The binder covered a mixed surface on Immunity protein 7 from Micromonosporaceae: a set of strands with an exposed tryptophan, the loops around them, and the charged N-terminus. The binder itself was a helical miniprotein of 63 residues. All structures and binding outcomes described here were predicted by computation, and none came from an assay.

Target sequence: MDREFLIGAAEPDGKPDLAELVRDLTEVLGFELAELPDQEMFHGGDDTGHAWLKPGWRDPDEPYPSHPYQLDIAYPSGPELPYLNGLFDRLHALGRYRLIMLINGDCVRSTHFPCDEW

Starting binder sequence: MEKRLERIIANMTPADIYARAQKYVWELENSSSPQSQEELRYLMEHNPEFAEEYEKLAREAKQ

Predicted starting complex, target first:
């Protein structure tokens, strides 16, 4: 089961400031993200779930260039959509990100890229 | 499912292998997911580096 957010800056040619993104994700997720040694990856979690923030796929076709980061989420049980929708809404409300929510590789919600084009 | 997993295998970096192996260890200890079990079986069969990392992490989690 894959639960992913593709994350970019609200400006299409912009790349999110990574330190700012990590702080924002910490607040939204409710647990710290720590950088793993020798990897371009942050990881954190508690008994509610785990998350990994890493560079997205280097695909030259949209929406990958405009969404350079990928957040992977592990959630232990139950209906996950309310949890994921809450995260999406809170992160989007900050006003500095563009977001795509993928469930098993399918676009479910997106702020800028139309899921119909997925 | 198989097309998605094939694309994942084709694009797996060392970081992806580590993150995915951790995810499956945690999910299978904290939830019952037939889909995740099937995904794990497929990945282990088709990516030896992933299989090695998963087995290492799964063994460590039992201790």
């Amino acid at each position: 089961m894959d639960r992913e957010f593709l994350i970019g800056a609200a400006e299409p040619d912009g790349k999110p400031d990574l330190a700012e993104l990590v702080r924002d994700l910490t607040e939204v997720l409710g647990f710290e993200l720590a950088e793993l040694p020798d990897q371009e990856m942050f990881h954190g979690g508690d008994d509610t779930g785990h998350a990994w923030l890493k560079p997205g796929w280097r695909d030259p076709d949209e929406p990958y260039p405009s969404h350079p980061y990928q957040l992977d989420i592990a959630y232990p049980s139950g209906p996950e959509l309310p949890y994921l929708n809450g995260l999406f809404d809170r992160l989007h409300a900050l006003g500095r990100y563009r977001l795509i929510m993928l469930i098993n590789g399918d676009c479910v919600r997106s702020t800028h890229f139309p899921c119909d084009e997925w | 499912m198989e097309k998605r997993l094939e694309r994942i295998i084709a694009n797996m970096t060392p970081a992806d292998i580590y993150a995915r192996a951790q995810k499956y260890v945690w999910e299978l200890e904290n939830s019952s997911s037939p889909q995740s079990q099937e995904e794990l079986r497929y990945l282990m069969e088709h990516n030896p580096e992933f299989a090695e990392e998963y087995e290492k992490l799964a063994r460590e989690a039992k201790q």

In the starting model, the binder's first helix lay against the target's Trp57, its second ran across Met41, Trp52 and Pro76, and its third approached Met1 and Asn104. Each round was compared with the parent sequence, meaning the best design up to that point.

The first round tried W26F in the second helix, and the modelled variant seemed no different as a binder. Trp26 had packed against the target's Gly49, His50, Ala74, Tyr75 and Pro76 and hydrogen-bonded to His50. Phenylalanine kept the packing without the bond, which suggests that the aromatic surface mattered more. The parent sequence was retained.

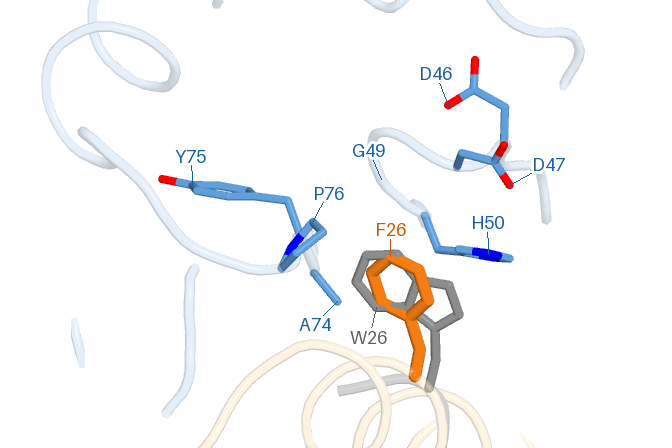
W26F beside the target's His50, Ala74, Tyr75 and Pro76, with the old side chain in gray, the new one in orange and target residues in blue. Throughout, dashed lines are the polar contacts of just the one model drawn; a bond that most other predictions lack is treated as absent in the text.

E39M, in the third helix, made for a poorer predicted binder and was dropped. Glu39 had hydrogen-bonded to the backbone of the target's Met1, despite lying near the like charge of Asp2. Methionine packed against Asn104 instead, while the binder's Arg4 lost its hold on Asp2 and Asn104. Relieving the repulsion apparently did not repay those losses.

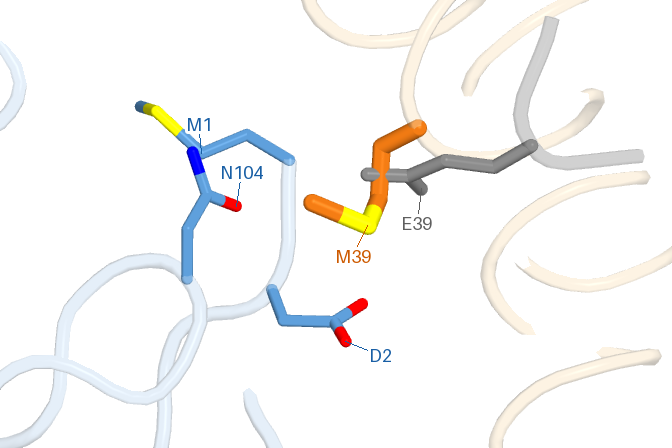
E39M with the target's Met1, Asp2 and Asn104.

The R4T variant, altered in the first helix, was predicted to perform worse than the parent sequence. Arg4 had formed a salt bridge with the target's Asp2, packed against Asn104 and hydrogen-bonded to its backbone. Threonine, short and uncharged, made no lasting contact with the target, and arginine stayed.

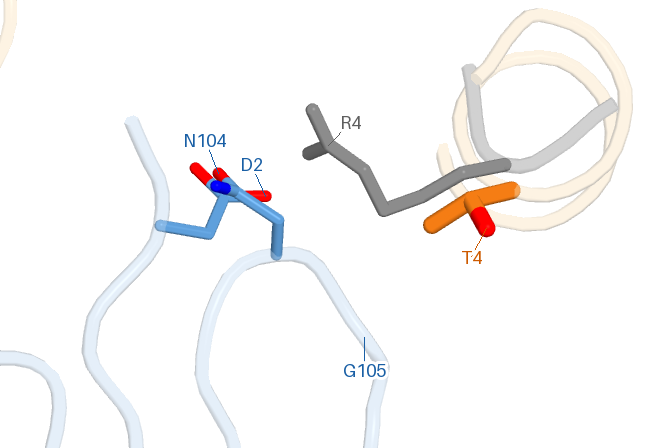
R4T with the target's Asp2, Asn104 and Gly105.

S36T, in the third helix, gave a seemingly stronger binder in the model and became the parent sequence. Ser36 had hydrogen-bonded to the backbone of the target's Met1, whereas threonine only grazed that residue. Elsewhere, the binder's Ala19 gained packing against the target's Lys54. A small shift in seating may have helped, but the local contacts did not explain the gain.

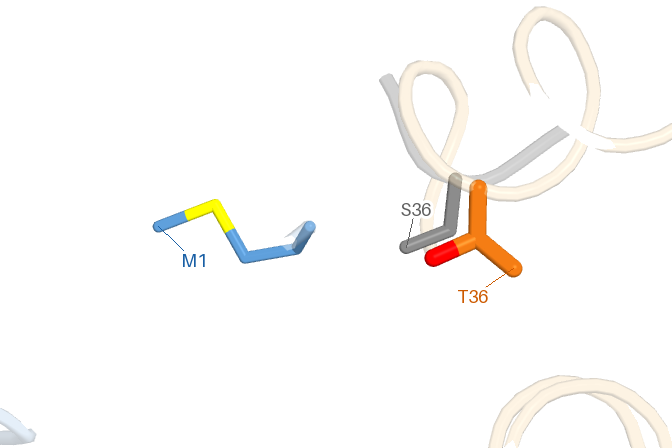
S36T with the target's Met1.

A15T, near the start of the second helix, improved predicted binding again and was carried forward. Alanine had only brushed the target's Gln39, Met41 and Lys54. Threonine hydrogen-bonded to the Gln39 backbone and packed against the other two. With a hydroxyl and a methyl on one short branch, it seemed well matched to a site that was partly polar and partly greasy.

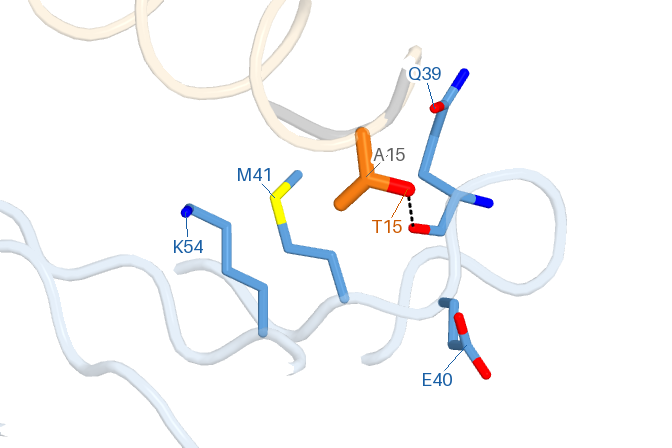
A15T with the target's Gln39, Glu40, Met41 and Lys54.

At the same position, T15H was predicted to perform far worse than the parent sequence. The hydrogen bond and packing made by threonine gave way to glancing contacts with the target's Asp38, Gln39, Glu40 and Met41. The imidazole ring was probably too bulky to settle where threonine had sat.

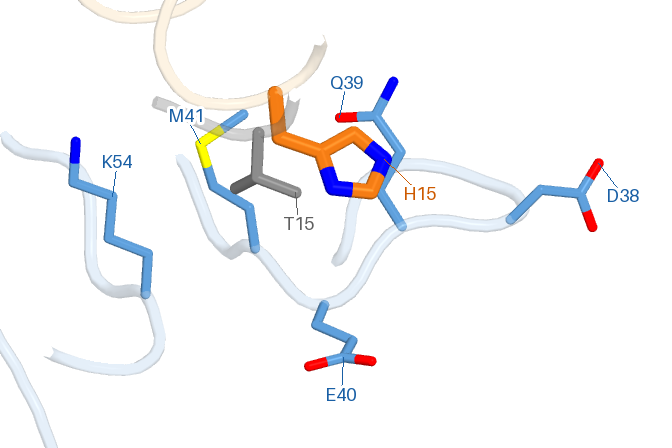
T15H with the target's Asp38, Gln39, Glu40, Met41 and Lys54.

The modelled Q35N variant, changed in the third helix, appeared to be a much weaker binder. Gln35 had packed against the target's Met1 and hydrogen-bonded to Asn104. Asparagine offers the same amide on a chain one methylene shorter, and it held neither contact, so reach was the likely problem. A new salt bridge from the binder's Arg20 to the target's Glu4 did not compensate.

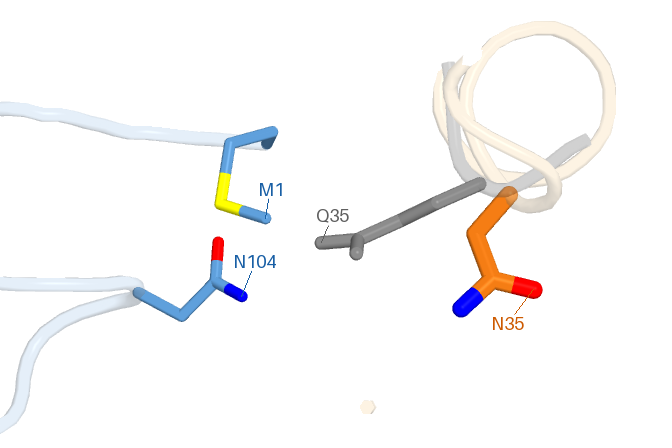
Q35N with the target's Met1 and Asn104.

K23L, in the middle of the second helix, also made the binder far poorer by prediction. Lys23 had used its amine for a salt bridge with the target's Asp2 and a hydrogen bond to the Met1 backbone, while its aliphatic stem packed against Trp52 and Ala74. Leucine kept only the Trp52 contact, and the binder's Trp26 and Gln35 lost some packing too. The site appeared to need both the stem and the charged tip.

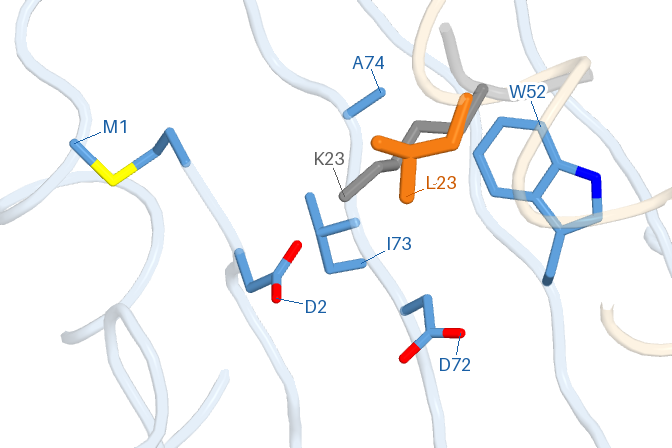
K23L with the target's Met1, Asp2, Trp52 and Ala74.

The Y18E variant, altered earlier in that helix, was predicted to outperform the parent sequence and replaced it, now carrying S36T, A15T and Y18E together. Tyr18 had packed against the target's Leu36 and Met41, and glutamate touched Met41 alone. The contacts offered no explanation for the improvement, though they implied that the ring was dispensable.

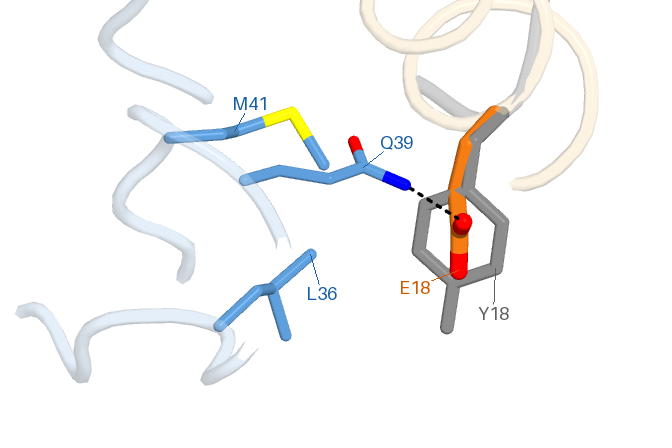
Y18E with the target's Leu36, Gln39 and Met41.

R20H, also in the second helix, gave what seemed a much weaker binder in the calculation and was discarded. Arg20 had formed a salt bridge with the target's Asp2. The variant could not be placed reliably on the target, so its contacts were unknown. Histidine is shorter and mostly neutral, and would plausibly have been a poor partner for that carboxylate.

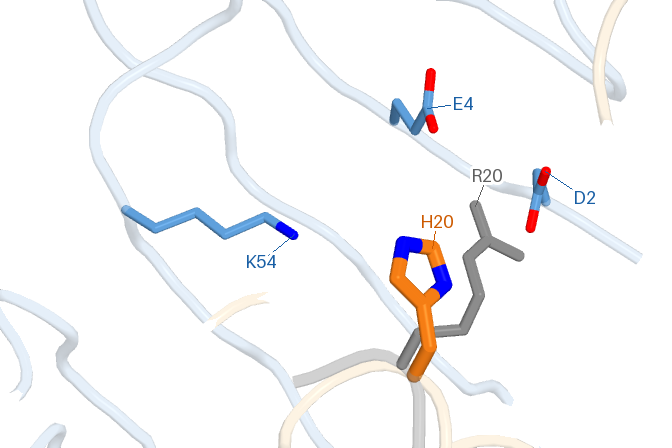
R20H with the target's Asp2, Glu4 and Lys54.

T15E made the binder far poorer in the prediction. In the parent sequence, Thr15 hydrogen-bonded to the target's Gln39 and packed against Met41 and Lys54. With glutamate, the binding orientation became uncertain. A longer, negative side chain near the target's Asp38 and Glu40 may have been unwelcome, but that remained a conjecture.

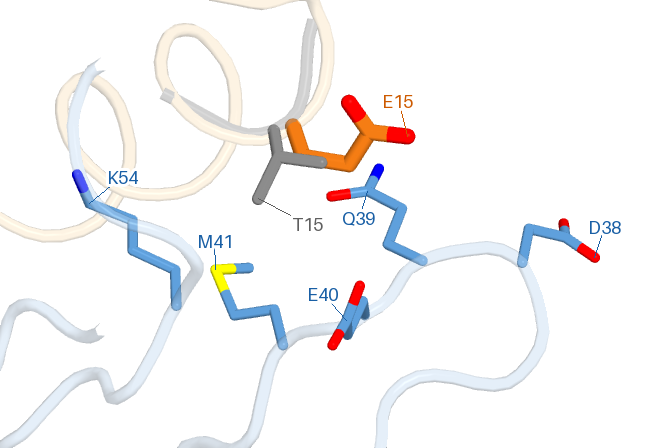
T15E, laid onto the earlier design's pose, with the target's Asp38, Gln39, Glu40, Met41 and Lys54.

Back in the first helix, the R4Y variant was predicted to fall far short of the parent sequence. Tyrosine packed against the target's Asp2, Asn104 and Gly105 but could not replace arginine's salt bridge to Asp2. Farther off, the binder's Thr15 and Ala19 lost their packing on the target's Lys54, and its Asp16 and Arg20 came close to like charges. The disturbance seemed to spread well beyond the substitution.

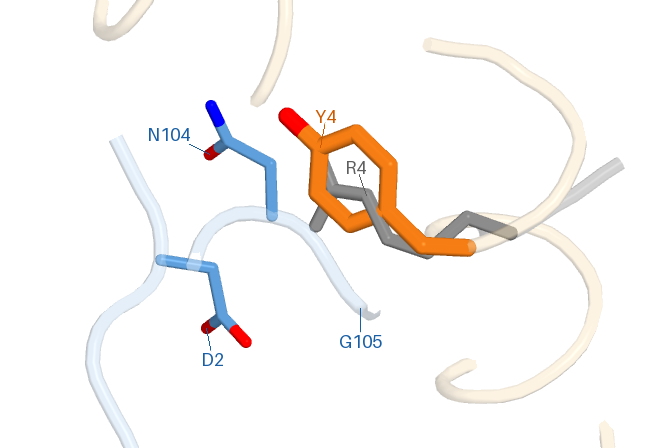
R4Y with the target's Asp2, Asn104 and Gly105.

I8M, one helical turn along, yielded a modelled binder that looked much weaker. Ile8 had packed against the target's Trp57, whereas methionine merely skimmed Trp57 and Asp2. The binder's Thr36, which in the parent sequence now hydrogen-bonded to the target's Met1 backbone, lost that bond. Compact, branched isoleucine probably presented a firmer surface to the indole than flexible methionine did.

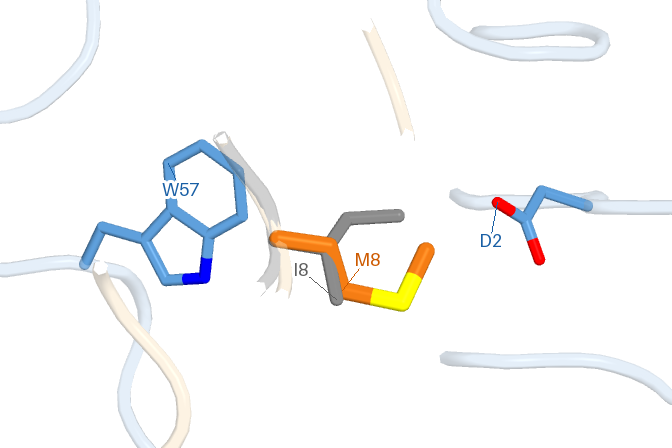
I8M with the target's Asp2 and Trp57.

The reversion T15A made for a far poorer predicted binder. Alanine still hydrogen-bonded to the target's Gln39 through its own backbone, but the packing on Met41 and Lys54 disappeared, as did the bond from the binder's Thr36 to the target's Met1. With histidine and glutamate also rejected, threonine's particular size and shape seemed to be what suited this site.

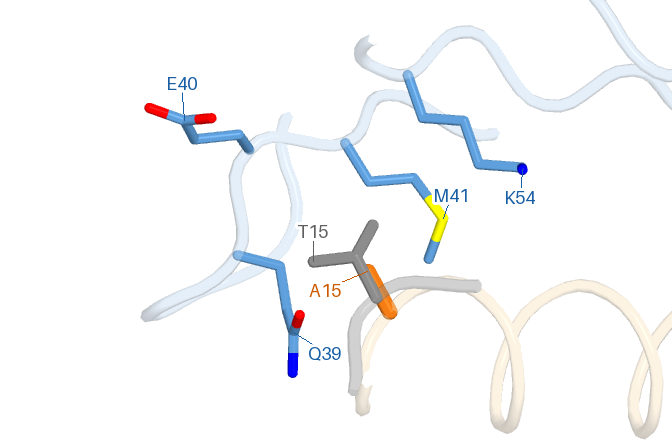
T15A with the target's Gln39, Glu40, Met41 and Lys54.

The R4F variant was computed to perform far worse than the parent sequence. Like tyrosine, phenylalanine lay against the target's Asp2, Asn104 and Gly105 with no salt bridge. The binder also lost the contacts of Ile8 with Trp57, Lys23 with the Met1 backbone and Ser31 with Pro76. Every replacement tried for Arg4 had removed the positive charge, the likeliest common cause of their poorer showing.

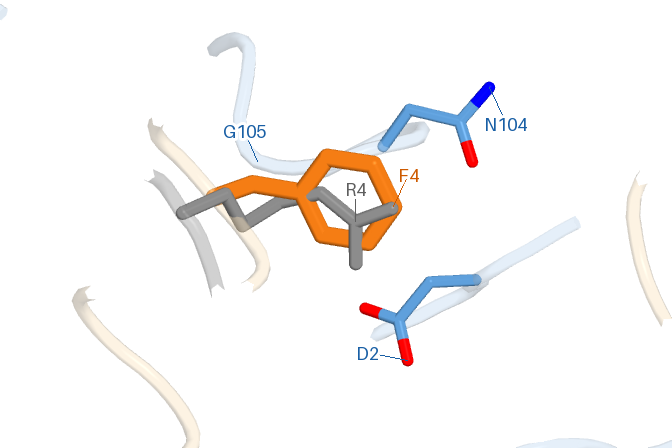
R4F with the target's Asp2, Asn104 and Gly105.

Q22H, in the second helix, appeared in the model to weaken binding greatly. Gln22 had both packed against the target's Trp52 and hydrogen-bonded to it. Histidine kept the packing but not the bond, and the binder's Ser31 slipped off the target's Pro76. The rigid ring presumably could not position a polar atom as the flexible amide had.

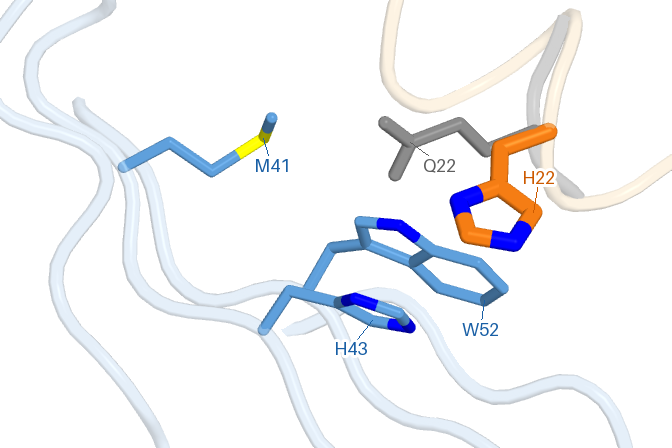
Q22H with the target's Met41, His43 and Trp52.

E39M, tried again on the current parent sequence, made the binder far poorer by prediction. Methionine packed against the target's Met1 and Asn104 in place of glutamate's hydrogen bond to the Met1 backbone. The binder's Arg4 again lost Asp2 and Asn104, and new polar contacts from its Arg20 and Tyr24 did not make up the difference. The repeated loss suggested that Glu39 helped organize the charged cluster around the target's N-terminus.

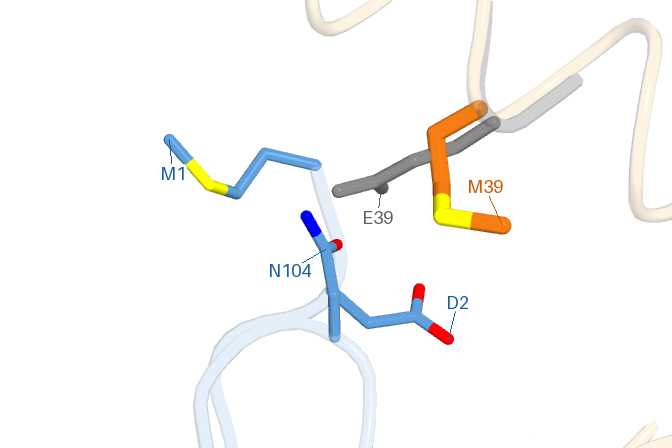
E39M with the target's Met1, Asp2 and Asn104, the old binder laid onto the new pose.

The best design overall combined A15T, Y18E and S36T. It was predicted to bind far better than the starting design, with a confidently modelled interface.

Final binder sequence: MEKRLERIIANMTPTDIEARAQKYVWELENSSSPQTQEELRYLMEHNPEFAEEYEKLAREAKQ

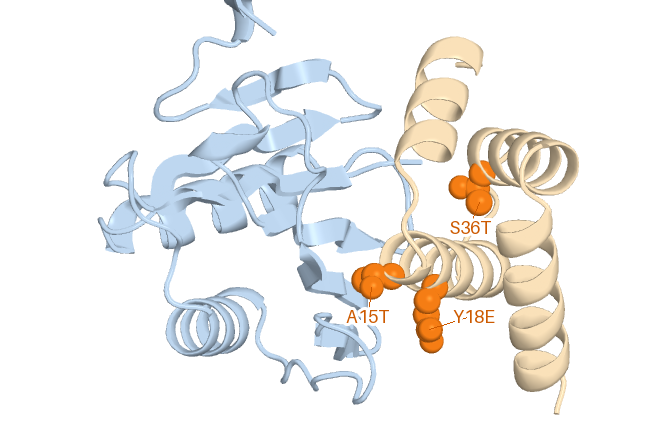
The final complex, with the target in pale blue, the binder in pale orange and the side chains that differ from the start as orange spheres.

For this target, the predictions favored long, positive side chains around Asp2, supplied by the binder's Arg4, Arg20 and Lys23. The target's Met1 and Asn104 were best served by Gln35, Thr36 and Glu39 on the third helix. Across the strands, the models preferred a small, branched, polar residue at binder position 15, a hydrogen-bonding glutamine at 22 against the target's Trp52, and an aromatic ring at 26, either tryptophan or phenylalanine. They also favored isoleucine at 8 against the target's Trp57, and glutamate over tyrosine at 18. The binder's Arg7, Asn11, Asp16, Ala19, Glu27 and Ser31 contributed contacts but were never varied.

The predictions argued against replacing the basic residues with neutral ones, shortening Gln35, making position 15 larger or smaller, and giving up a polar bond at 22 or 39 for packing alone. Even the like-charge pairing of the binder's Glu39 with the target's Asp2 was predicted to be better left in place than removed with methionine.